# Review of a helical minibinder against a Criibacterium bergeronii phospholipase

The target is a phospholipase from Criibacterium bergeronii, or possibly one domain of it, and the binder is a 94-residue miniprotein. Every structure and every effect of a sequence change described here is computed, not measured.

Target sequence: MIVPTHRLIAHYVYNYIQLKAGISLDKKWFTFGNVLPDVNPYYIKRKHFYCVSFDYVISLINSLENDMDRISMKEFSLRLGIISHYVSDFFCYPHNDRAYFKGRLKEHMQYEYKLHGSFSSIAKWHICDTSFYDLDETQIINSFRKIYLQEGMCIKNDIKFTLDAVSAIGLSLSEAYVEGLDTAVGIAHI

Starting design: HSNPFVEESMAIIIKWRLALAAGESPALLRKLKREGLAVIPKAEKKIKEMIAEAKRERKESSDELERLQLQHHIDVLEAMLDTVGFFREEAAEH

This is the structural model for those sequences.
């Protein structure tokens, strides 16, 4: 997905988490995390790895879960944003059919810009699928990817499954973060 | 595509933001902040010049692929410029 699309996803997911759970991420740090892989020279140079692999994204999630009881909301929001960026790209047709798009750079770029132009109209009426909210993050991603690949890769489904998956992951991790802080601080600070 | 000076400057600026988010030592944060502030004026000016040039080239191009590649370049440069702006805001707070 292009940089402006990752920014739109960040704003949608930020608002969704706030609306659904009353949790306010750090909006600036979360948005920065969502675009960081596209503006960091070291990420740009690694871009020809397909291998923002599923295992890499799961390692980012596990690392965040291990650290979340002792990190600031700024750091949590940044790391969640980076996870959001990579999860979003799992639901992008050109990123899933590299064999077809090899040598079709114009078609690839046209697709991503058309996806961006369609984002707001599709996202406006989208109701996030909550079917997998009881699962762990690995199972959430795998469950949405299975359905996404079965239903077919297109602009509408790219946006739909991106919003479903990133919102599910974002909500699950944010609720765990806030629960961890409440336990650590305790009620004695009333 | 990218200018080596802009790439190096972005790496310096981003390193401070990551260290700040990670709660690194005050001494390291001051060092990285000083390094970031030192490169910002030239980096910001160069990024703005590159945006203006890319916008001019896009306006003059009739090749759709070239126009899309230039637009992608502009989008990345604008995100780099936003990163510089965010650095200034965070540096003013710390």
């Amino acid at each position: 997905m292009i940089v402006p699309t990752h920014r739109l996803i960040a704003h949608y997911v930020y608002n969704y988490i706030q609306l659904k759970a009353g949790i306010s991420l750090d909006k600036k740090w979360f948005t920065f995390g969502n675009v960081l892989p596209d503006v960091n020279p070291y990420y740009i140079k690694r871009k020809h790895f397909y291998c923002v692999s599923f295992d890499y994204v799961i390692s980012l999630i596990n690392s965040l879960e291990n650290d979340m009881d002792r990190i600031s909301m700024k750091e949590f929001s940044l790391r969640l944003g980076i996870i959001s960026h990579y999860v979003s790209d799992f639901f992008c047709y050109p990123h899933n059919d590299r064999a077809y798009f090899k040598g079709r750079l114009k078609e690839h770029m046209q697709y991503e810009y058309k996806l961006h132009g369609s984002f707001s109209s599709i996202a406006k009426w989208h109701i996030c699928d909550t079917s997998f909210y009881d699962l762990d993050e690995t199972q959430i991603i795998n469950s949405f990817r299975k359905i996404y690949l079965q239903e077919g890769m297109c602009i509408k489904n790219d946006i739909k499954f991106t919003l479903d998956a990133v919102s599910a992951i974002g909500l699950s991790l944010s609720e765990a973060y806030v629960e961890g802080l409440d336990t650590a601080v305790g009620i004695a600070h009333i | 595509h990218s200018n080596p000076f802009v790439e190096e400057s972005m790496a310096i600026i981003i390193k401070w933001r990551l260290a700040l988010a990670a709660g690194e030592s005050p001494a390291l944060l001051r060092k990285l902040k000083r390094e970031g502030l030192a490169v910002i004026p030239k980096a910001e000016k160069k990024i703005k010049e590159m945006i203006a040039e890319a916008k001019r080239e896009r306006k003059e191009s009739s090749d759709e692929l070239e126009r899309l590649q230039l637009q992608h370049h502009i989008d990345v440069l604008e995100a780099m410029l936003d990163t510089v702006g965010f650095f200034r805001e965070e540096a003013a707070e710390h």

The binder rests on the target through helices 1 and 3. Helix 1, from E7 to A21, runs past target P41, N40, L36, F32 and W29. Helix 3 starts with E64 to H72 against the target helix bearing K106, M109, Q110 and Y113. It then crosses target V39 and F32, and ends with E89 and E90 forming salt bridges to target K28 and K74.

Replacements are always in the binder, and each design is built on the parent sequence, the best one up to that point.

## Helix 3 along target V39 and Y113

Predicted affinity after I12K/M80R/E93K stands above that of the starting design. Neither new lysine makes steady contact with the target. R80 lies against target V39 as the methionine did, and adds a hydrogen bond to its backbone. Arginine offers a long hydrocarbon stem ending in hydrogen-bond donors, which plausibly explains the gain, although the lysines may contribute. This design becomes the parent sequence.

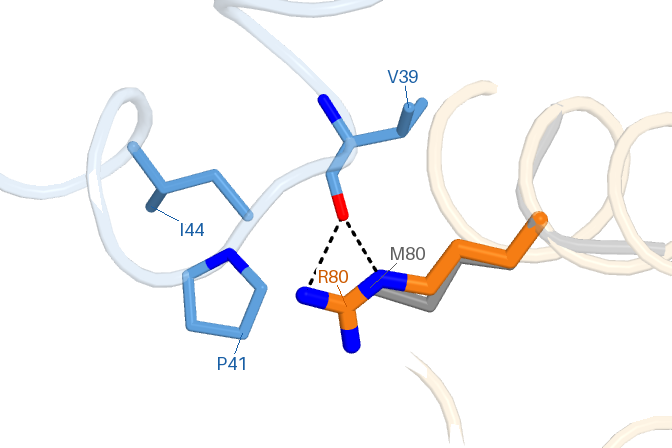
M80R near target V39, P41 and I44, with the old side chain gray, the new one orange and target residues blue. Throughout, dashed lines are the polar contacts of just the one model drawn; only those that persist from model to model count as bonds in the text.

The modelled interaction of the L65V/R80Q/E89D variant loses much of the parent's strength. Q80 keeps both the packing and the backbone hydrogen bond at target V39. However, V65 touches target K106 without reaching L105, and D89 gives up the salt bridge to target K28. These shortened side chains are the more visible suspects.

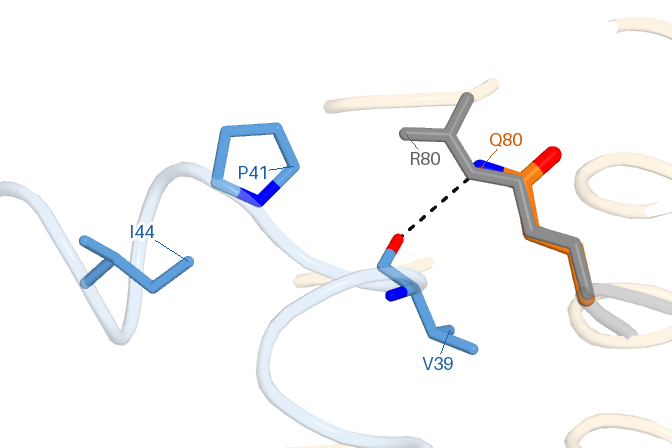
R80Q beside target V39, P41 and I44.

The L68W/Q71W/D75M variant, modelled on the target, is seemingly a far weaker binder. W68 keeps leucine's partners, while W71 and M75 reach target I2. But target Y113 loses its hydrogen bonds to binder positions 72 and 75, and the E64 hydrogen bond to target Q110 and E90 salt bridge to target K74 also go. Added bulk apparently cannot replace these polar links.

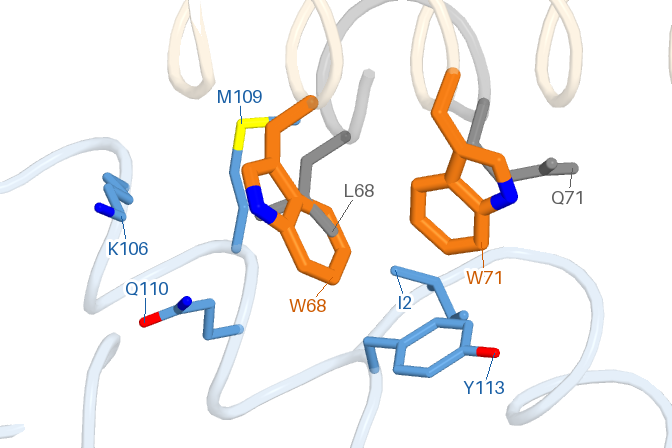
L68W and Q71W among target I2, K106, M109, Q110 and Y113.

The L68V/Q71L/E90L variant is predicted to bind less tightly than the parent. L71 still meets target Y113, but the shorter V68 no longer reaches target Q110. L90 stays against target W29, with no charge to pair with K74. Either loss could matter.

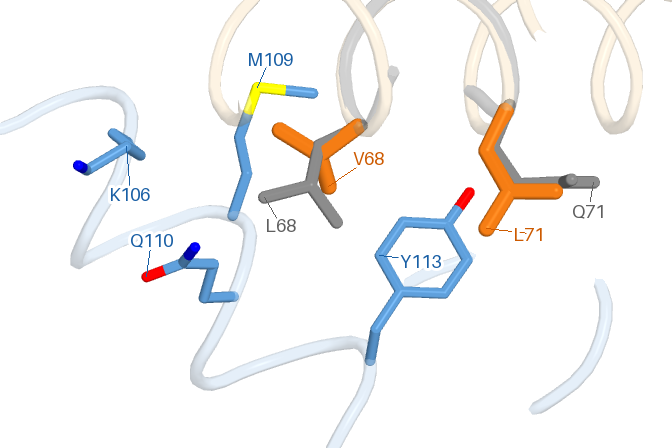
L68V and Q71L facing target K106, M109, Q110 and Y113.

## Helix 1 and the patch around target Q110

Computed affinity after E7W/L20W/L68N falls far below the parent's. W7 covers target P41 and K45, where glutamate only grazed P41, and W20 trades target W29 for E75. N68 puts a small polar group against target M109 and Y113 and misses Q110. The E64 salt bridge to target K106 and D75 hydrogen bond to target Y113 vanish, suggesting a poorer seat for helix 3.

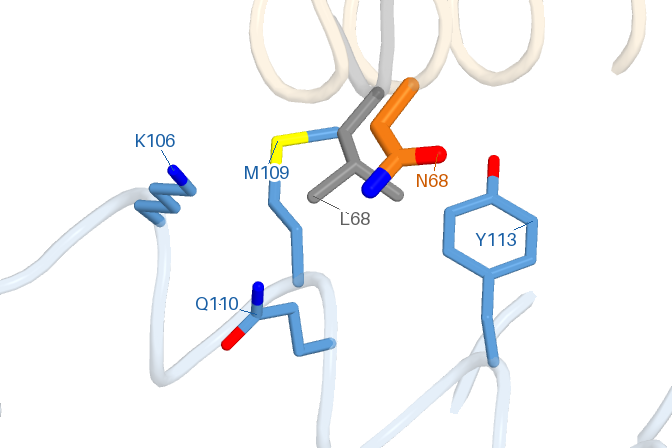
L68N opposite target K106, M109, Q110 and Y113.

With M10A/I14A/L68M, the predicted interaction weakens sharply. M68 retains leucine's contacts, but A10 lets go of target P41, and A14 lies against target Y42 and Y43 instead of L36 and N40. Binder R17 leaves target F32 and pairs with E75. Removing the larger hydrophobic side chains seems to let helix 1 shift.

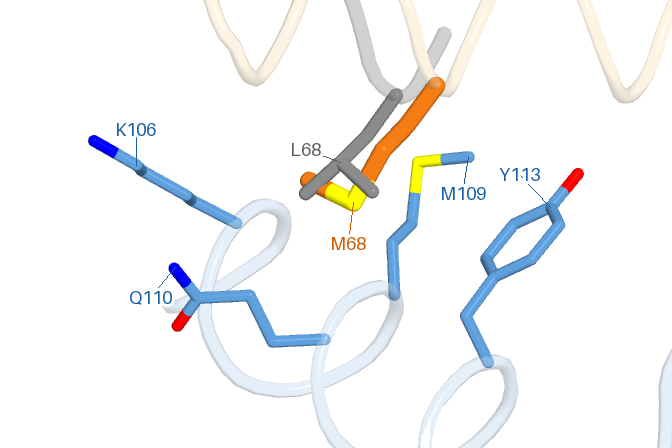
L68M against target K106, M109, Q110 and Y113.

In the modelled complex, L20E/E64H appears to be a weaker binder than the parent. E20 loses leucine's contact with target W29. H64 preserves the hydrogen bond to target Q110 but not the salt bridge to K106, as expected of a mostly neutral side chain. Binder E90 also disengages from target W29 and K74.

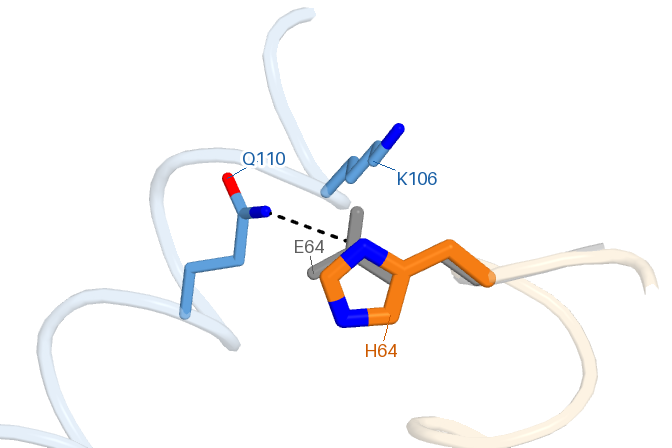
E64H next to target K106 and Q110.

## The surface between target W29 and P41

The T83I/E90D variant is expected to bind more tightly than the parent. Threonine at 83 touched target F32, whereas isoleucine spans F32 and V39, replacing a hydroxyl with hydrocarbon between nonpolar neighbours. Binder L18 also picks up target L78. The shorter D90 only brushes target W29 and loses the K74 salt bridge, so I83 is the likelier source of the gain. Both replacements enter the parent sequence.

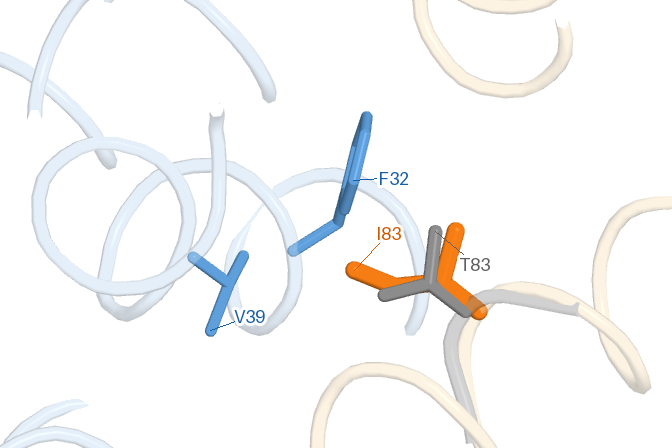
T83I with target F32 and V39.

Predicted affinity after E7K/A21D/V76L lies far below that of the new parent. K7 still rests on target P41, and L76 packs more closely on target D38 and V39 than valine did. D21, however, leaves target W29 and brings a negative charge close to target E75. Repulsion there is a plausible cause.

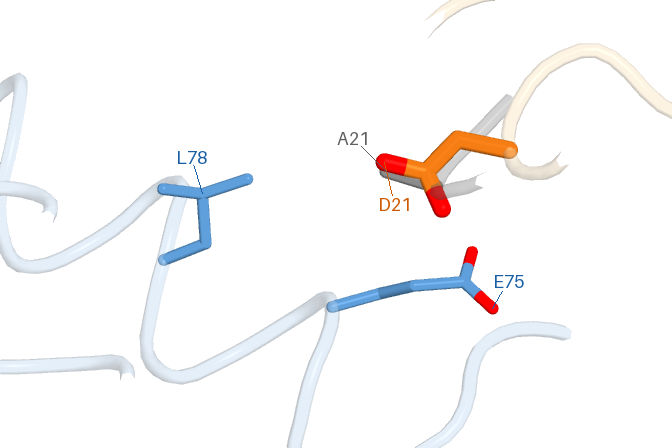
A21D near target E75 and L78, with the old binder laid onto the new pose.

The computed interaction of A21V/A22G/R80V loses strength against the parent. V21 keeps alanine's contacts with target W29 and E75, and position 22 remains marginal. V80 touches target V39 but has no side-chain donor for its backbone. Binder E7 and M10 also lift off target P41, and glycine may make helix 1 less stable.

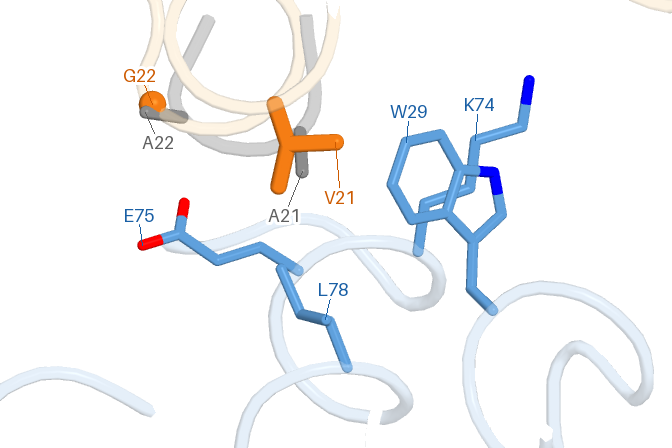
A21V and A22G beside target W29, K74, E75 and L78.

The I14L/L68Q/A79L variant is seemingly a far weaker binder, with no reliable modelled placement on the target. In the parent, I14 sits on target F32, L36 and N40, L68 on target M109, Q110 and Y113, and A79 just skims target V3, R7 and V39. Leucine might crowd position 79, but there are no dependable new contacts to test that idea.

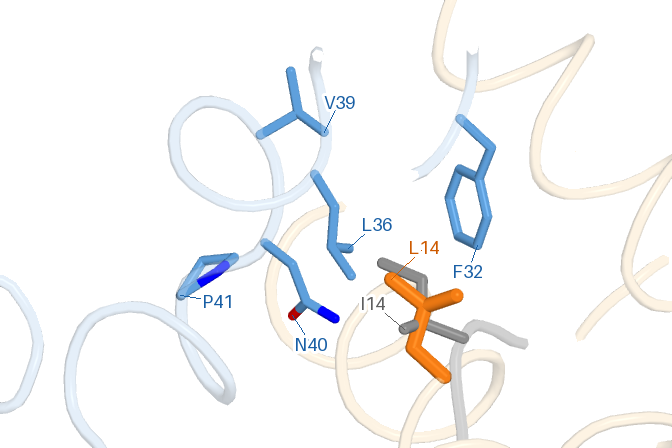
I14L with target F32, L36, V39, N40 and P41.

The E7F/L20G variant is predicted to bind much less tightly than the parent. F7 meets target P41 as glutamate did, and G20 swaps a faint contact with target W29 for one with E75. These small changes hardly explain the drop. Binder M10 and R17 lose target P41 and F32, so glycine may be unsettling the helix.

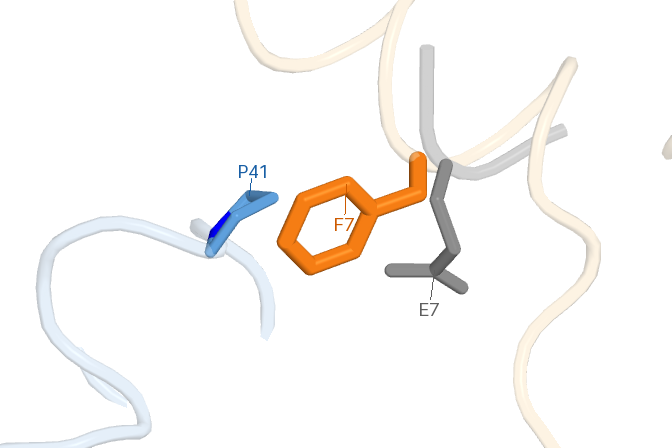
E7F at target P41.

## Helix 3 from target K106 to K28

Modelled affinity after E64T/R80T/E89L stands far below the parent's. T64 still touches target K106 but loses the salt bridge and the hydrogen bond to Q110. T80 scarcely reaches target V39, and L89 abandons target K28. Polar links thus disappear at the start, middle and end of the helix, and their separate costs are unknown.

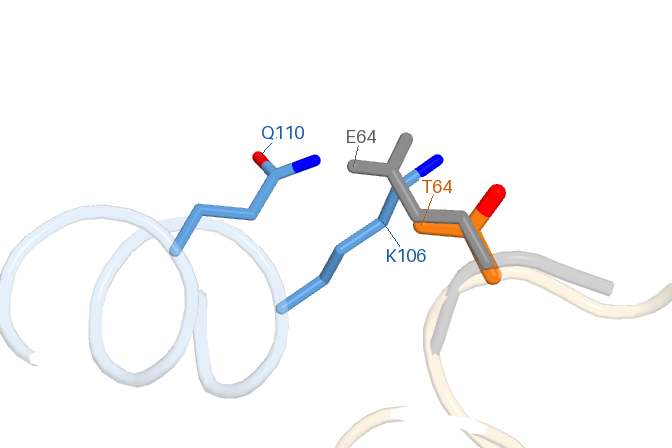
E64T alongside target K106 and Q110.

The predicted interaction of L18G/L68F/R80E is greatly weakened. F68 keeps leucine's partners, but G18 loses target L78. E80 stays against target V39 without the hydrogen bond, consistent with a carboxylate being unable to donate one. Several helix 1 contacts go too, and a salt bridge from binder D90 to target K74 does not compensate.

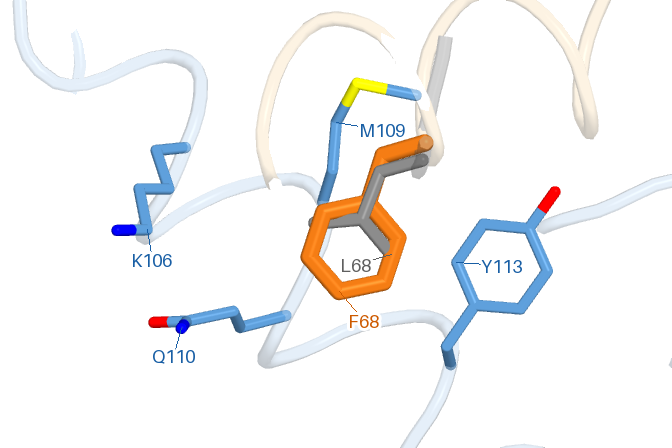
L68F beside target K106, M109, Q110 and Y113.

Modelled with the target, L20M/E64L/L68N looks a far weaker binder than the parent. M20 finds no steady partner. L64 touches target Q110 but can neither hydrogen-bond to it nor pair with K106, and N68 again falls short of Q110. Putting a hydrophobic residue at the polar position and a polar one at the hydrophobic position probably mismatches this patch.

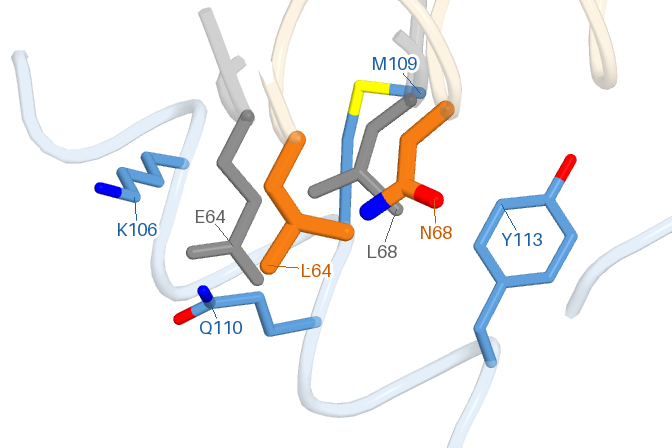
E64L and L68N facing target K106, M109, Q110 and Y113.

## Around target F32 and K74

The S9A/R17L/D90E variant is computed to bind more tightly than the parent. A9, like serine, has no steady target contact, though alanine favors a helix. L17 covers target W29 and F32 as arginine did, without bringing a charge to these rings, and binder F86 now packs on both. E90 restores the starting glutamate, regaining target W29 and the K74 salt bridge. Any of these could contribute, and all enter the parent sequence.

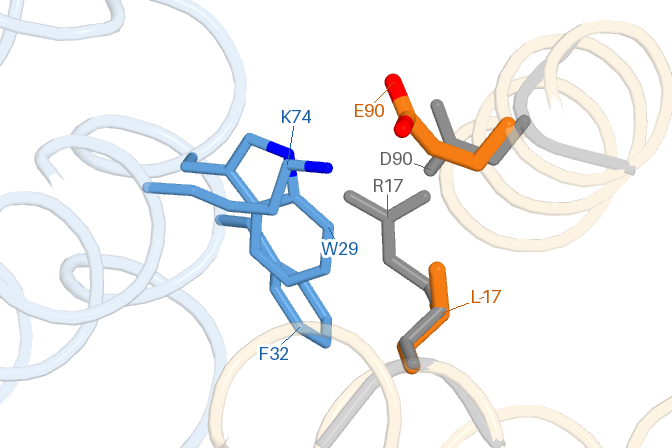
R17L and D90E with target W29, F32 and K74.

Predicted affinity after H1G/I14T/H94N is about level with the parent's. Position 1 stays clear of the target. T14, branched like isoleucine, keeps target F32, L36 and N40 and adds a hydrogen bond to N40, while N94 loses histidine's hydrogen bond to target K74. The changes may offset each other or each matter little. The parent sequence is retained.

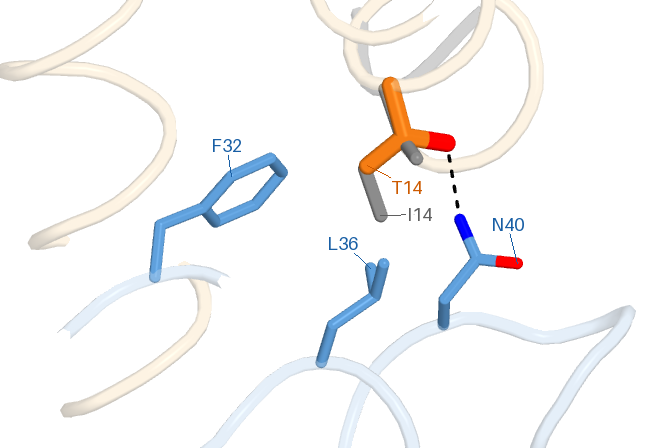
I14T among target F32, L36 and N40.

## The resulting complex

The best design overall is the one produced by S9A/R17L/D90E. It differs from the start by S9A/I12K/R17L/M80R/T83I/E93K, has a confidently modelled interface, and is predicted to bind far more strongly.

Final design: HSNPFVEEAMAKIIKWLLALAAGESPALLRKLKREGLAVIPKAEKKIKEMIAEAKRERKESSDELERLQLQHHIDVLEARLDIVGFFREEAAKH

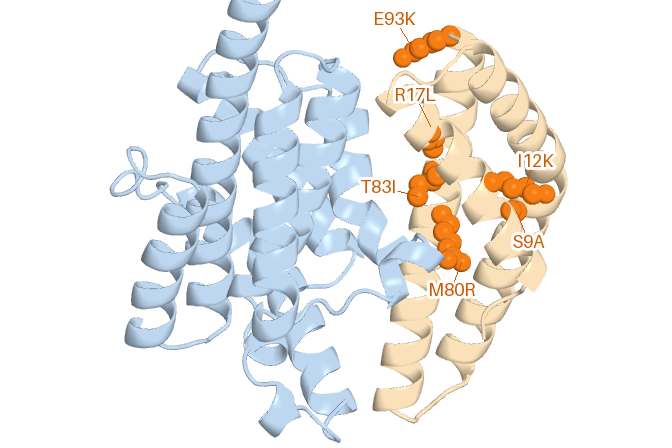
The whole final complex, with the target pale blue, the binder pale orange and side chains that differ from the start as orange spheres.

## What the target wants from a binder

Because replacements always come in groups, preferences at single positions are inferences. The predictions favor hydrophobic cover for target W29, F32, L36 and V39, supplied by binder I14, L17, I83 and F86, with L18 on target L78. Threonine appears tolerable at 14. At binder position 80 they favor arginine, which both packs on target V39 and hydrogen-bonds to its backbone.

Around target M109, Q110 and Y113, they favor leucine at binder position 68. Every design that changes it is predicted weaker, even when the contacts survive, though other replacements may share the blame. Nearby, binder D75 and the H72 backbone hold target Y113 through hydrogen bonds.

At the edges, the predictions favor long acidic side chains: binder E64 for target K106 and Q110, E89 for target K28, and E90 for target K74, although one improved design does without that last pairing. They disfavor designs that put an acid at binder position 21 beside target E75, glycine within helix 1, alanine at both 10 and 14, or large aromatics at 7, 68 or 71.